Student: The target is a bacterial polymerase beta nucleotidyltransferase domain-containing protein.

Target sequence: MKNIEDLKRFLISTFPEEEIILFGSRARGDASQHSDIDVAIRGKEKLKRALAEARFVIEESRLPYKVDLVDLSQAPYLETVIEKEGVVWH

Starting nanobody, numbered sequentially along the chain: QVQLQESGGGLVQPGGSLRLSCAASGSISSLDFMGWYRQVPGKERELVATIAKSGRTLFADSARGRFTISRGNAKNTVYLQMNNLKPEDTAVYYCWSLGFGEGITQTWGQGTQVTVSS

Computed backbone of the complex, before any changes:
């Protein structure tokens, strides 16, 4: 996994039934080249294990970015941020 | 395409051991992860263990301390050593692989039955 496009494809394959939304500076368009990649997953329940597995794969992929995967059901305060600036990946 | 062939399943008494093997073939130059999932009828398939090309591993809580996973990089083979088996470990065990070559390739084996019964 080399870049953000690879990350997007991996996340779609891992969460085929869930919404995947980019947010933060990369969604706003004000990111630097080294900015974190902030991604929210909106699904029902039981994402804890799938997120742990996805984070393991991302860490071992040597992607040159820090990726923050967020379960929106555990972070409802982000819904306003997602509404204003979110970029739908899936 | 990647093909996965599992072996080593069977019937064992509680406290016993089994070693599962999985050999990958086909377009295997880009396999970044190999591992094992298991499924009990009526339940979702769940992770047992996975190993990255780096040698780092991830285990389900139920497997940690009892199972070990290893990988022969040149052979693209993964092994699951299962010790101190319990009736709860009864399931179909699937080999799994993930690669980041010219795309994202996820592949599953056909499964091998493990039965732990007194």
């Amino acid at each position: 996994m080399k870049n953000i496009e690879d990350l997007k494809r991996f996340l779609i394959s891992t969460f085929p039934e869930e919404e995947i939304i980019l947010f933060g500076s990369r969604a706003r368009g004000d990111a630097s080249q080294h900015s974190d990649i902030d991604v929210a997953i909106r699904g029902k329940e039981k994402l804890k294990r799938a997120l742990a597995e996805a984070r393991f794969v991302i860490e071992e992929s040597r992607l040159p970015y820090k990726v923050d995967l967020v379960d929106l059901s555990q972070a409802p305060y982000l819904e306003t941020v997602i509404e204003k600036e979110g970029v739908v990946w899936h | 395409q990647v093909q996965l062939q599992e072996s080593g399943g069977g019937l064992v008494q509680p406290g016993g051991s089994l070693r599962l093997s999985c050999a990958a073939s086909g377009s295997i130059s880009s396999l970044d992860f190999m591992g094992w999932y298991r499924q009990v009828p009526g339940k979702e398939r769940e992770l047992v263990a996975t190993i990255a090309k780096s040698g780092r591993t991830l285990f389900a809580d139920s497997a940690r301390g009892r199972f070990t996973i290893s990988r022969g990089n040149a052979k693209n083979t993964v092994y699951l050593q299962m010790n101190n088996l319990k009736p709860e470990d009864t399931a179909v065990y699937y080999c799994w692989s993930l690669g980041f070559g010219e795309g994202i390739t996820q592949t599953w084996g056909q499964g091998t039955q493990v039965t732990v019964s007194s």

Tutor: Every structure and binding outcome here is predicted, and none is measured.

Student: If F33->I + L98->Y were the only difference from the starting design, would predicted binding stay the same?

Tutor: No, it would decrease. Originally, F33 in CDR1 rests against target F56, V57 and E60, and L98 in CDR3 against target F10 and V57. The variant has no reliable placement, so its contacts cannot explain the loss. The starting design remains the incumbent, our best so far.

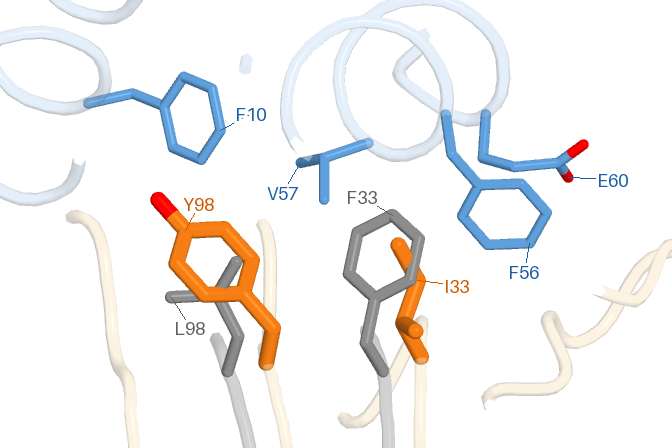
F33->I + L98->Y by target F10, F56, V57 and E60, with old side chains gray, new ones orange and target residues blue. Only one of the repeated predictions is pictured each time, with dashes for its possible hydrogen bonds; the description keeps to bonds found in a majority of the models.

Student: Is T50->L + L98->Y predicted to be beneficial, detrimental or neutral?

Tutor: Detrimental. In CDR2, L50 meets target F56 just as threonine does. Y98 keeps target F10 but loses V57, which may cost some hydrophobic burial.

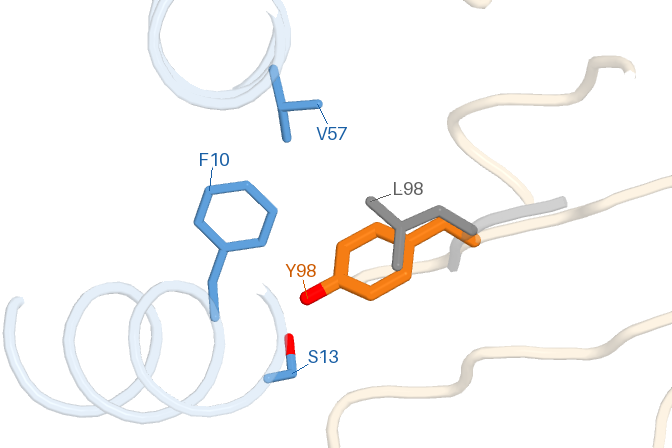
L98->Y with target F10, S13 and V57.

Student: Is the F33->I + T50->L variant a better predicted binder than the incumbent?

Tutor: Yes, and it becomes the incumbent. I33 retains target F56, V57 and E60, L50 retains F56, and binder F100 newly reaches E60. Aliphatic side chains plausibly fit well around the target's F56 ring. Each replacement has just lost when paired with Y98, suggesting that the tyrosine is unhelpful in those settings.

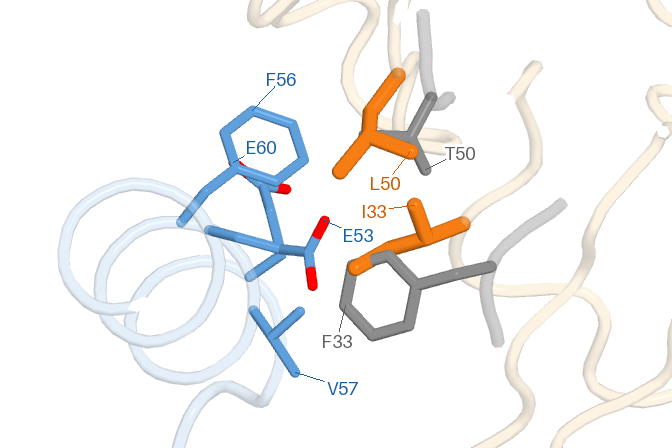
F33->I + T50->L with target E53, F56, V57 and E60.

Student: In what direction, if any, would R56->H + Q106->S move predicted binding?

Tutor: It stays about level, so the incumbent stands. Binder R56 in CDR2 lies against target F56 and forms salt bridges with E59 and E60. Histidine keeps only E60, with a hydrogen bond, which suggests the salt bridges are replaceable. In CDR3, Q106 only grazes target S13, so serine has little to lose.

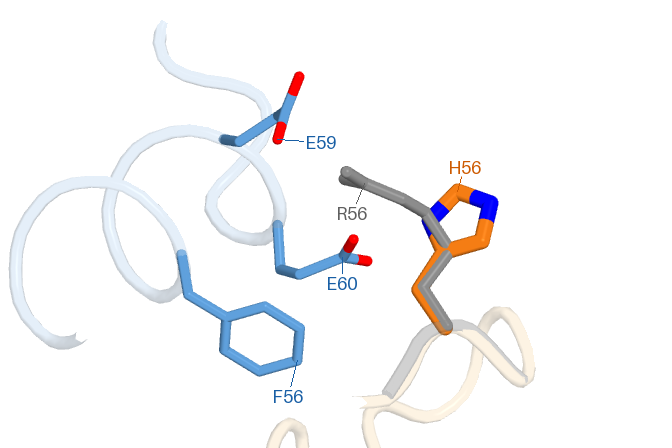
R56->H with target F56, E59 and E60.

Student: With I104->V + Q106->R, should we expect the binder to improve?

Tutor: Yes, improvement is expected, and this is the new incumbent. In CDR3, V104 keeps isoleucine's contact with target F10. R106 lies against F10 too, and hydrogen-bonds to target S13 and T14. Arginine's long stem and polar tip suit that mixed surface, though its share of the gain is not isolated.

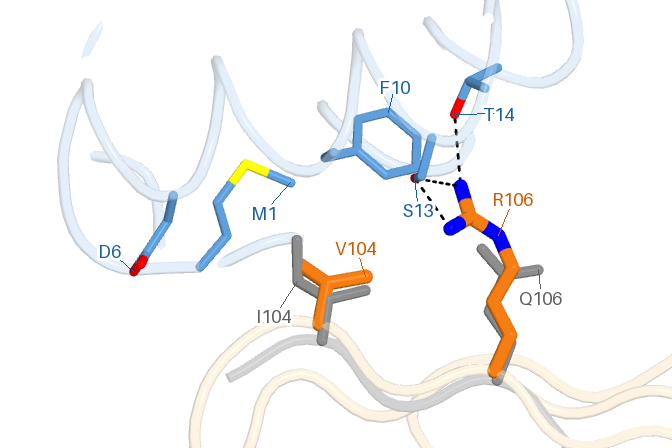
I104->V + Q106->R with target M1, D6, F10, S13 and T14.

Student: Does R56->Y + F100->V push predicted affinity up or down?

Tutor: Far down, with no trustworthy bound arrangement. The variant removes the arginine that pairs with target E59 and E60, and shrinks the CDR3 ring that covers target M1, V57, E60 and S61. Either loss could matter.

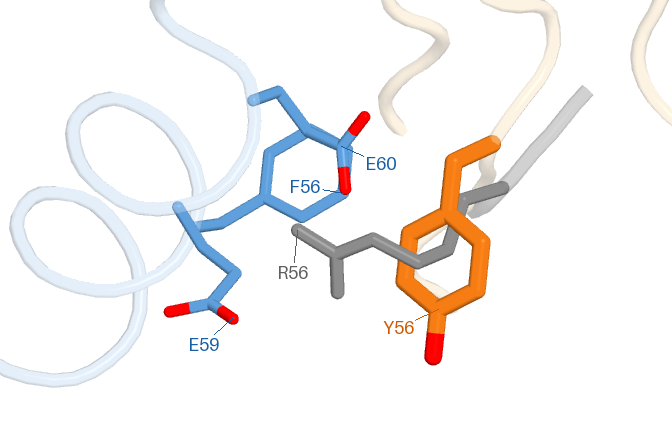
R56->Y with target F56, E59 and E60.

Student: Would I33->K + L58->Y leave predicted binding unchanged?

Tutor: No, it would fall sharply, and the docking is uncertain. I33 sits against target F56, V57 and E60, and L58 in CDR2 against target E53 and F56. Burying lysine's charge there may be costly despite the nearby glutamate, or tyrosine may crowd the target's ring.

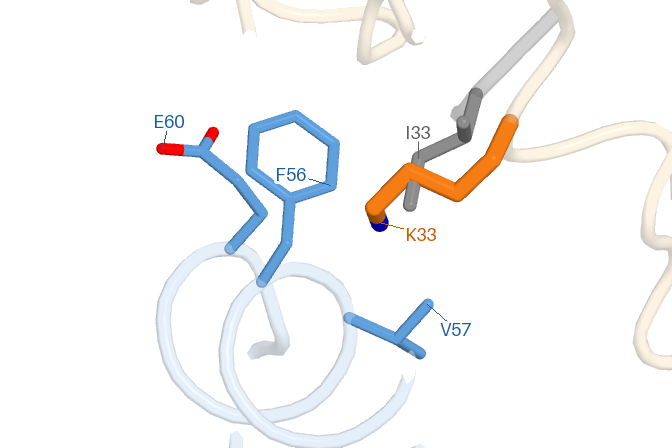
I33->K with target F56, V57 and E60.

Student: Which label fits the prediction for L98->K + F100->E: beneficial, detrimental or neutral?

Tutor: Strongly detrimental. K98 keeps leucine's contact with target V57 and adds F10, but brings a charge to those oily side chains. E100 trades the ring's broad contact for hydrogen bonds to the backbone of target M1 and R62. These apparently cannot repay the lost hydrophobic cover.

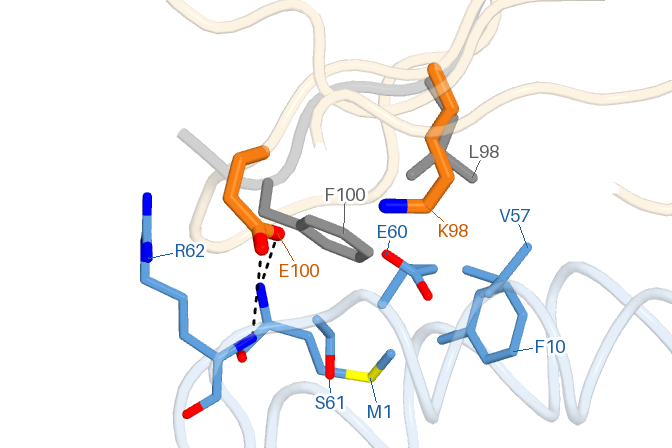
L98->K + F100->E with target M1, F10, V57, E60, S61 and R62.

Student: Does L50->W + F100->N give a better predicted binder than the incumbent?

Tutor: No, a much poorer one. W50 spreads from target F56 onto E53 and V57, but N100 merely brushes target M1 and R62. Binder I33 also loses target E60, and framework Y37 loses its hydrogen bond to target E53. Tryptophan's bulk may displace its neighbors while asparagine leaves the ring's site uncovered.

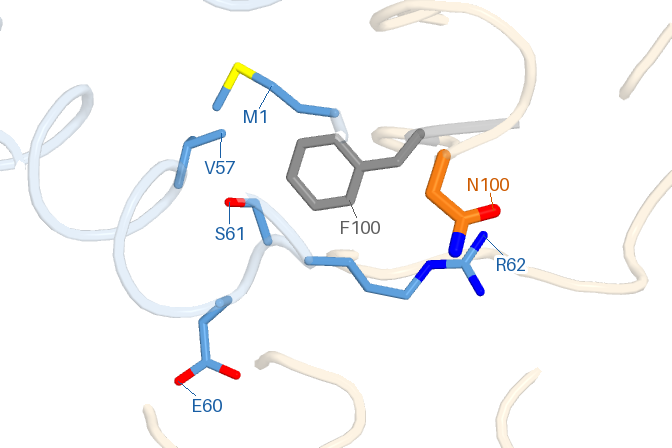
F100->N with target M1, V57, E60, S61 and R62.

Student: Which way, if any, does L98->I + R106->I move predicted binding?

Tutor: It hardly moves, so we keep the incumbent. I98 holds target V57 and adds F10, while I106 gives up arginine's F10 contact and hydrogen bonds. Binder V104 shifts from target F10 to D6, binder F100 loses target E60, and binder E44 nears the like-charged target E45. Either I98 compensates, or those hydrogen bonds contribute less than their appearance suggests.

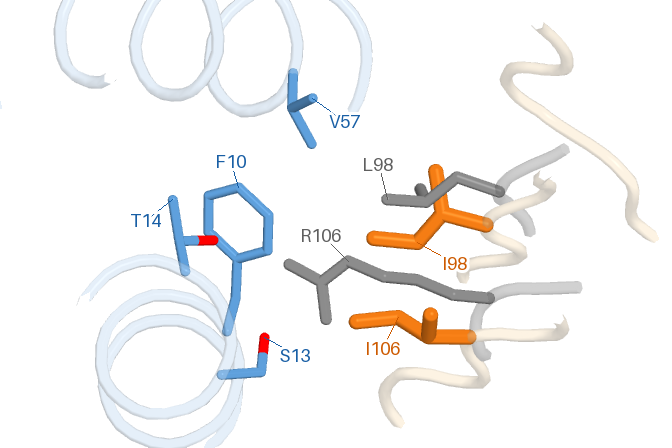
L98->I + R106->I with target F10, S13, T14 and V57.

Student: Should we expect an improvement from T57->F + L58->I?

Tutor: No, expect a decline. Binder position 57 in CDR2 only skims target F56 with either side chain. I58 keeps F56 but loses target E53, perhaps because isoleucine branches closer to the backbone and has a different reach.

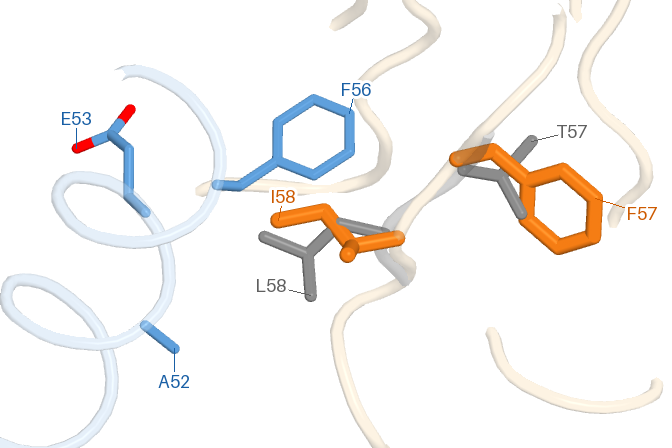
T57->F + L58->I with target A52, E53 and F56.

Student: Does predicted affinity go up or down with L50->Q + L58->R?

Tutor: Steeply down, and no dependable pose emerges. Both leucines lie against target F56, so polar replacements probably strip away its hydrophobic surroundings. Arginine could in principle pair with target E53, but nothing here supports that.

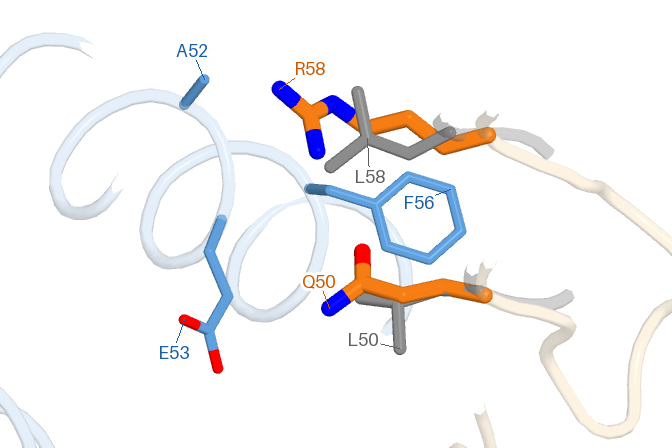
L50->Q + L58->R with target A52, E53 and F56.

Student: With S54->G + L98->Y as the only difference, would predicted binding hold steady?

Tutor: No, it would drop greatly. Glycine removes the CDR2 serine's hydrogen bond to target E60 and may loosen the loop. Y98 keeps target V57 and adds F10, and binder F100 gains a backbone hydrogen bond with target M1. However, binder L47 and L58 both lose target E53, so the damage may extend along that helix.

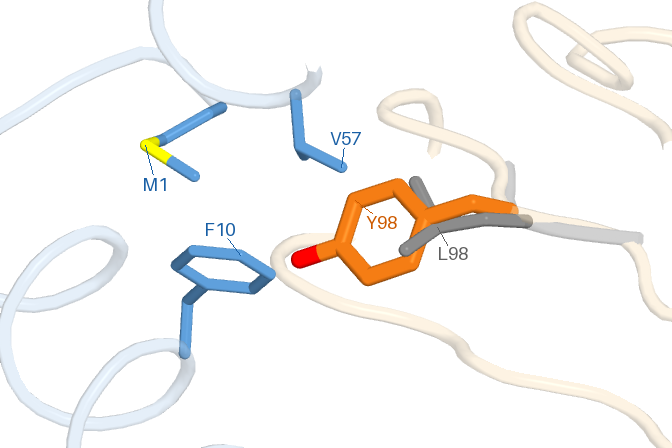
L98->Y with target M1, F10 and V57.

Student: Beneficial, detrimental or neutral: what is the prediction for V104->F + R106->T?

Tutor: Detrimental. F104 keeps target F10 and adds M1, while binder F100 loses M1, so the larger ring may simply take over a neighbor's contact. T106 makes none of arginine's contacts with target F10, S13 and T14. Since I106 was tolerated alongside I98, that loss may not be the whole explanation.

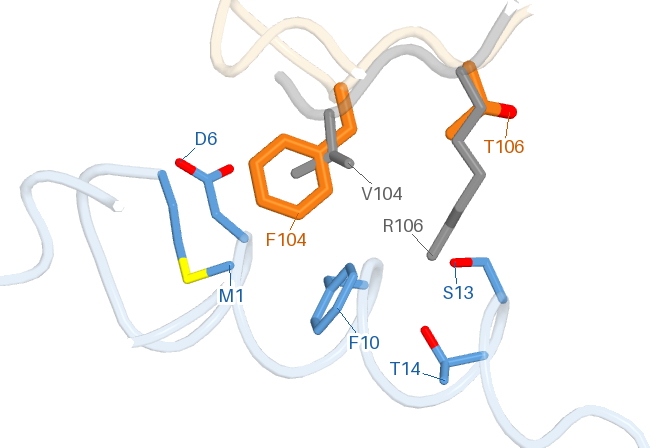
V104->F + R106->T with target M1, D6, F10, S13 and T14.

Student: Is R56->M + T57->D predicted to outperform the incumbent?

Tutor: No, it is far poorer, without a credible placement. Methionine cannot reproduce arginine's salt bridges to target E59 and E60, or histidine's hydrogen bond. Aspartate also adds negative charge near that acidic patch, so repulsion is plausible.

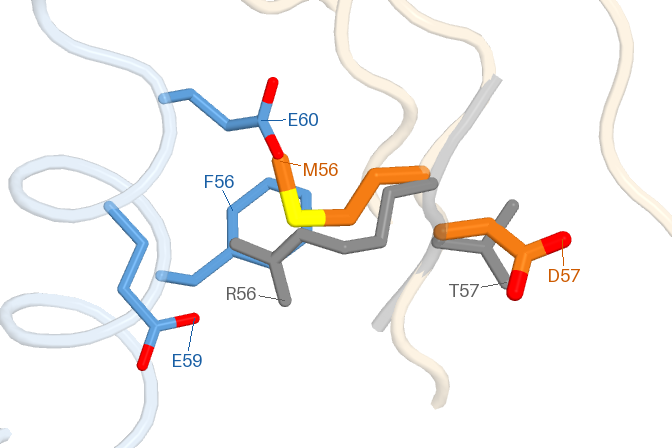
R56->M + T57->D laid onto the earlier design's pose, with target F56, E59 and E60.

Student: In what direction would F100->D + R106->K take predicted binding?

Tutor: Downward. K106 keeps target F10 and the S13 hydrogen bond, but not T14. D100 abandons the ring's contacts for a salt bridge with target R62. Binder D32 pairs with R62 too, though binder K53 brings a like charge close. Meanwhile binder A52 loses target F56, and binder L98 loses target V57. The new salt bridges seem an inadequate exchange for that packing.

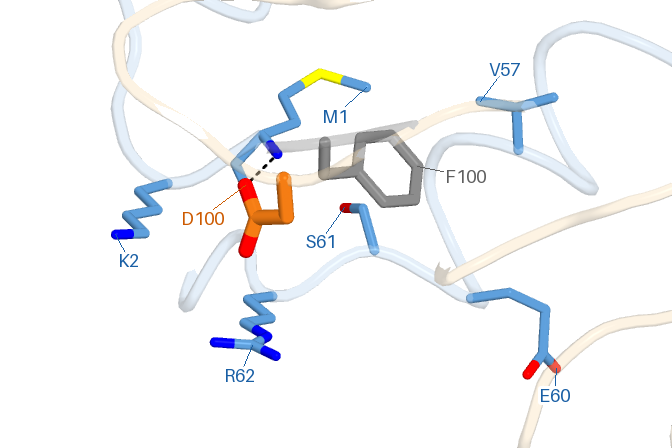
F100->D with target M1, K2, V57, E60, S61 and R62.

Student: If we introduce R56->I + T57->V, is improvement expected?

Tutor: No, expect a large decline. The binder adopts a different pose. I56 sits against target F10, T14, E53 and V57, away from arginine's partners E59 and E60, and binder V57 just grazes target F10. This suggests that a polar partner for the acidic patch helps set the orientation.

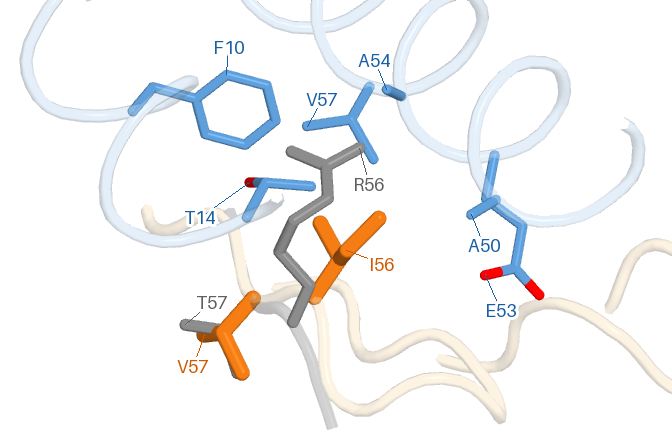
R56->I + T57->V with target F10, T14, A50, E53, A54 and V57, the old binder laid onto the new pose.

Student: Does W96->F + L98->Y push predicted affinity up or down?

Tutor: Up, making it the incumbent. Y98 keeps target V57 and adds a hydrogen bond to target E53. Binder L50 also gains E53, while binder F100 loses target M1. Position 96 in CDR3 has no lasting target contact with either residue. The earlier Y98 variants all retain W96 and lose, so the smaller phenylalanine may let tyrosine turn toward E53, though neither replacement is tested alone.

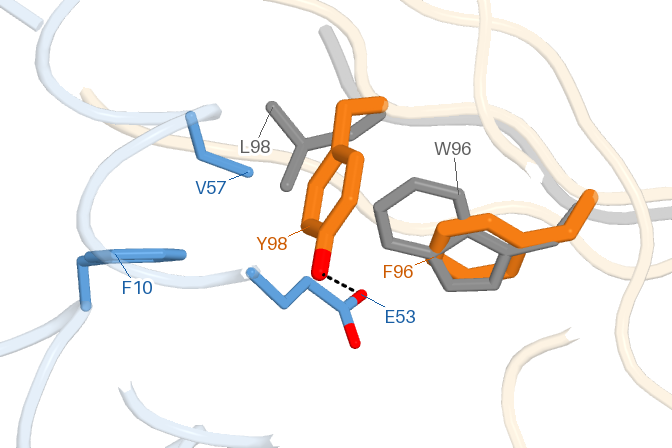
W96->F + L98->Y with target F10, E53 and V57.

Student: Which design is best overall, and what does this target want?

Tutor: That last variant, which is predicted to bind far better than the start, with a confidently modelled interface. It carries F33->I + T50->L + W96->F + L98->Y + I104->V + Q106->R.

Final sequence: QVQLQESGGGLVQPGGSLRLSCAASGSISSLDIMGWYRQVPGKERELVALIAKSGRTLFADSARGRFTISRGNAKNTVYLQMNNLKPEDTAVYYCFSYGFGEGVTRTWGQGTQVTVSS

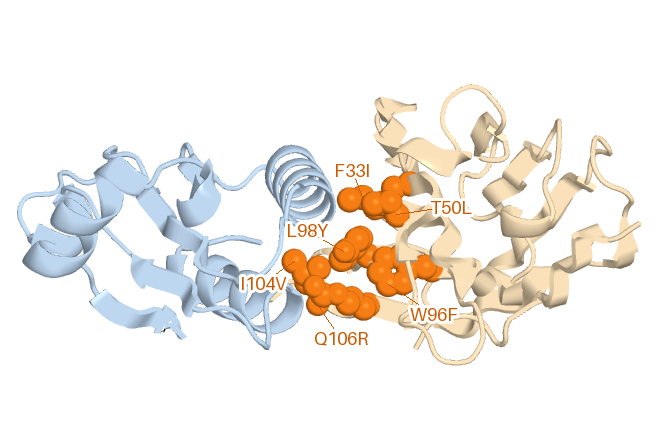
The final complex, with the target pale blue, the binder pale orange and side chains that differ from the start as orange spheres.

The predictions favor hydrophobic cover for the target helix bearing F56 and V57: binder I33, L50 and L58, with small A52 alongside and a phenylalanine at 100. Tyrosine at 98 is favored in combination with F96, reaching both V57 and E53 on the target.

Around that core, they favor polar partners for the target's charges. Binder S54 and R56 engage target E60, with histidine apparently tolerable at 56. In the framework, Y37 and L47 meet target E53, and E46 pairs with target R49. On the helix bearing target F10, they favor compact V104 with R106 reaching S13 and T14, though 106 allows some variation.

Because the replacements come in pairs, the cautions are inferences. The predictions disfavor charged or polar residues at binder 33, 50, 58 and 100, tryptophan at 50, glycine at 54, and tyrosine or nonpolar residues at 56. Above all, they disfavor giving up F100's packing, even for new hydrogen bonds or salt bridges.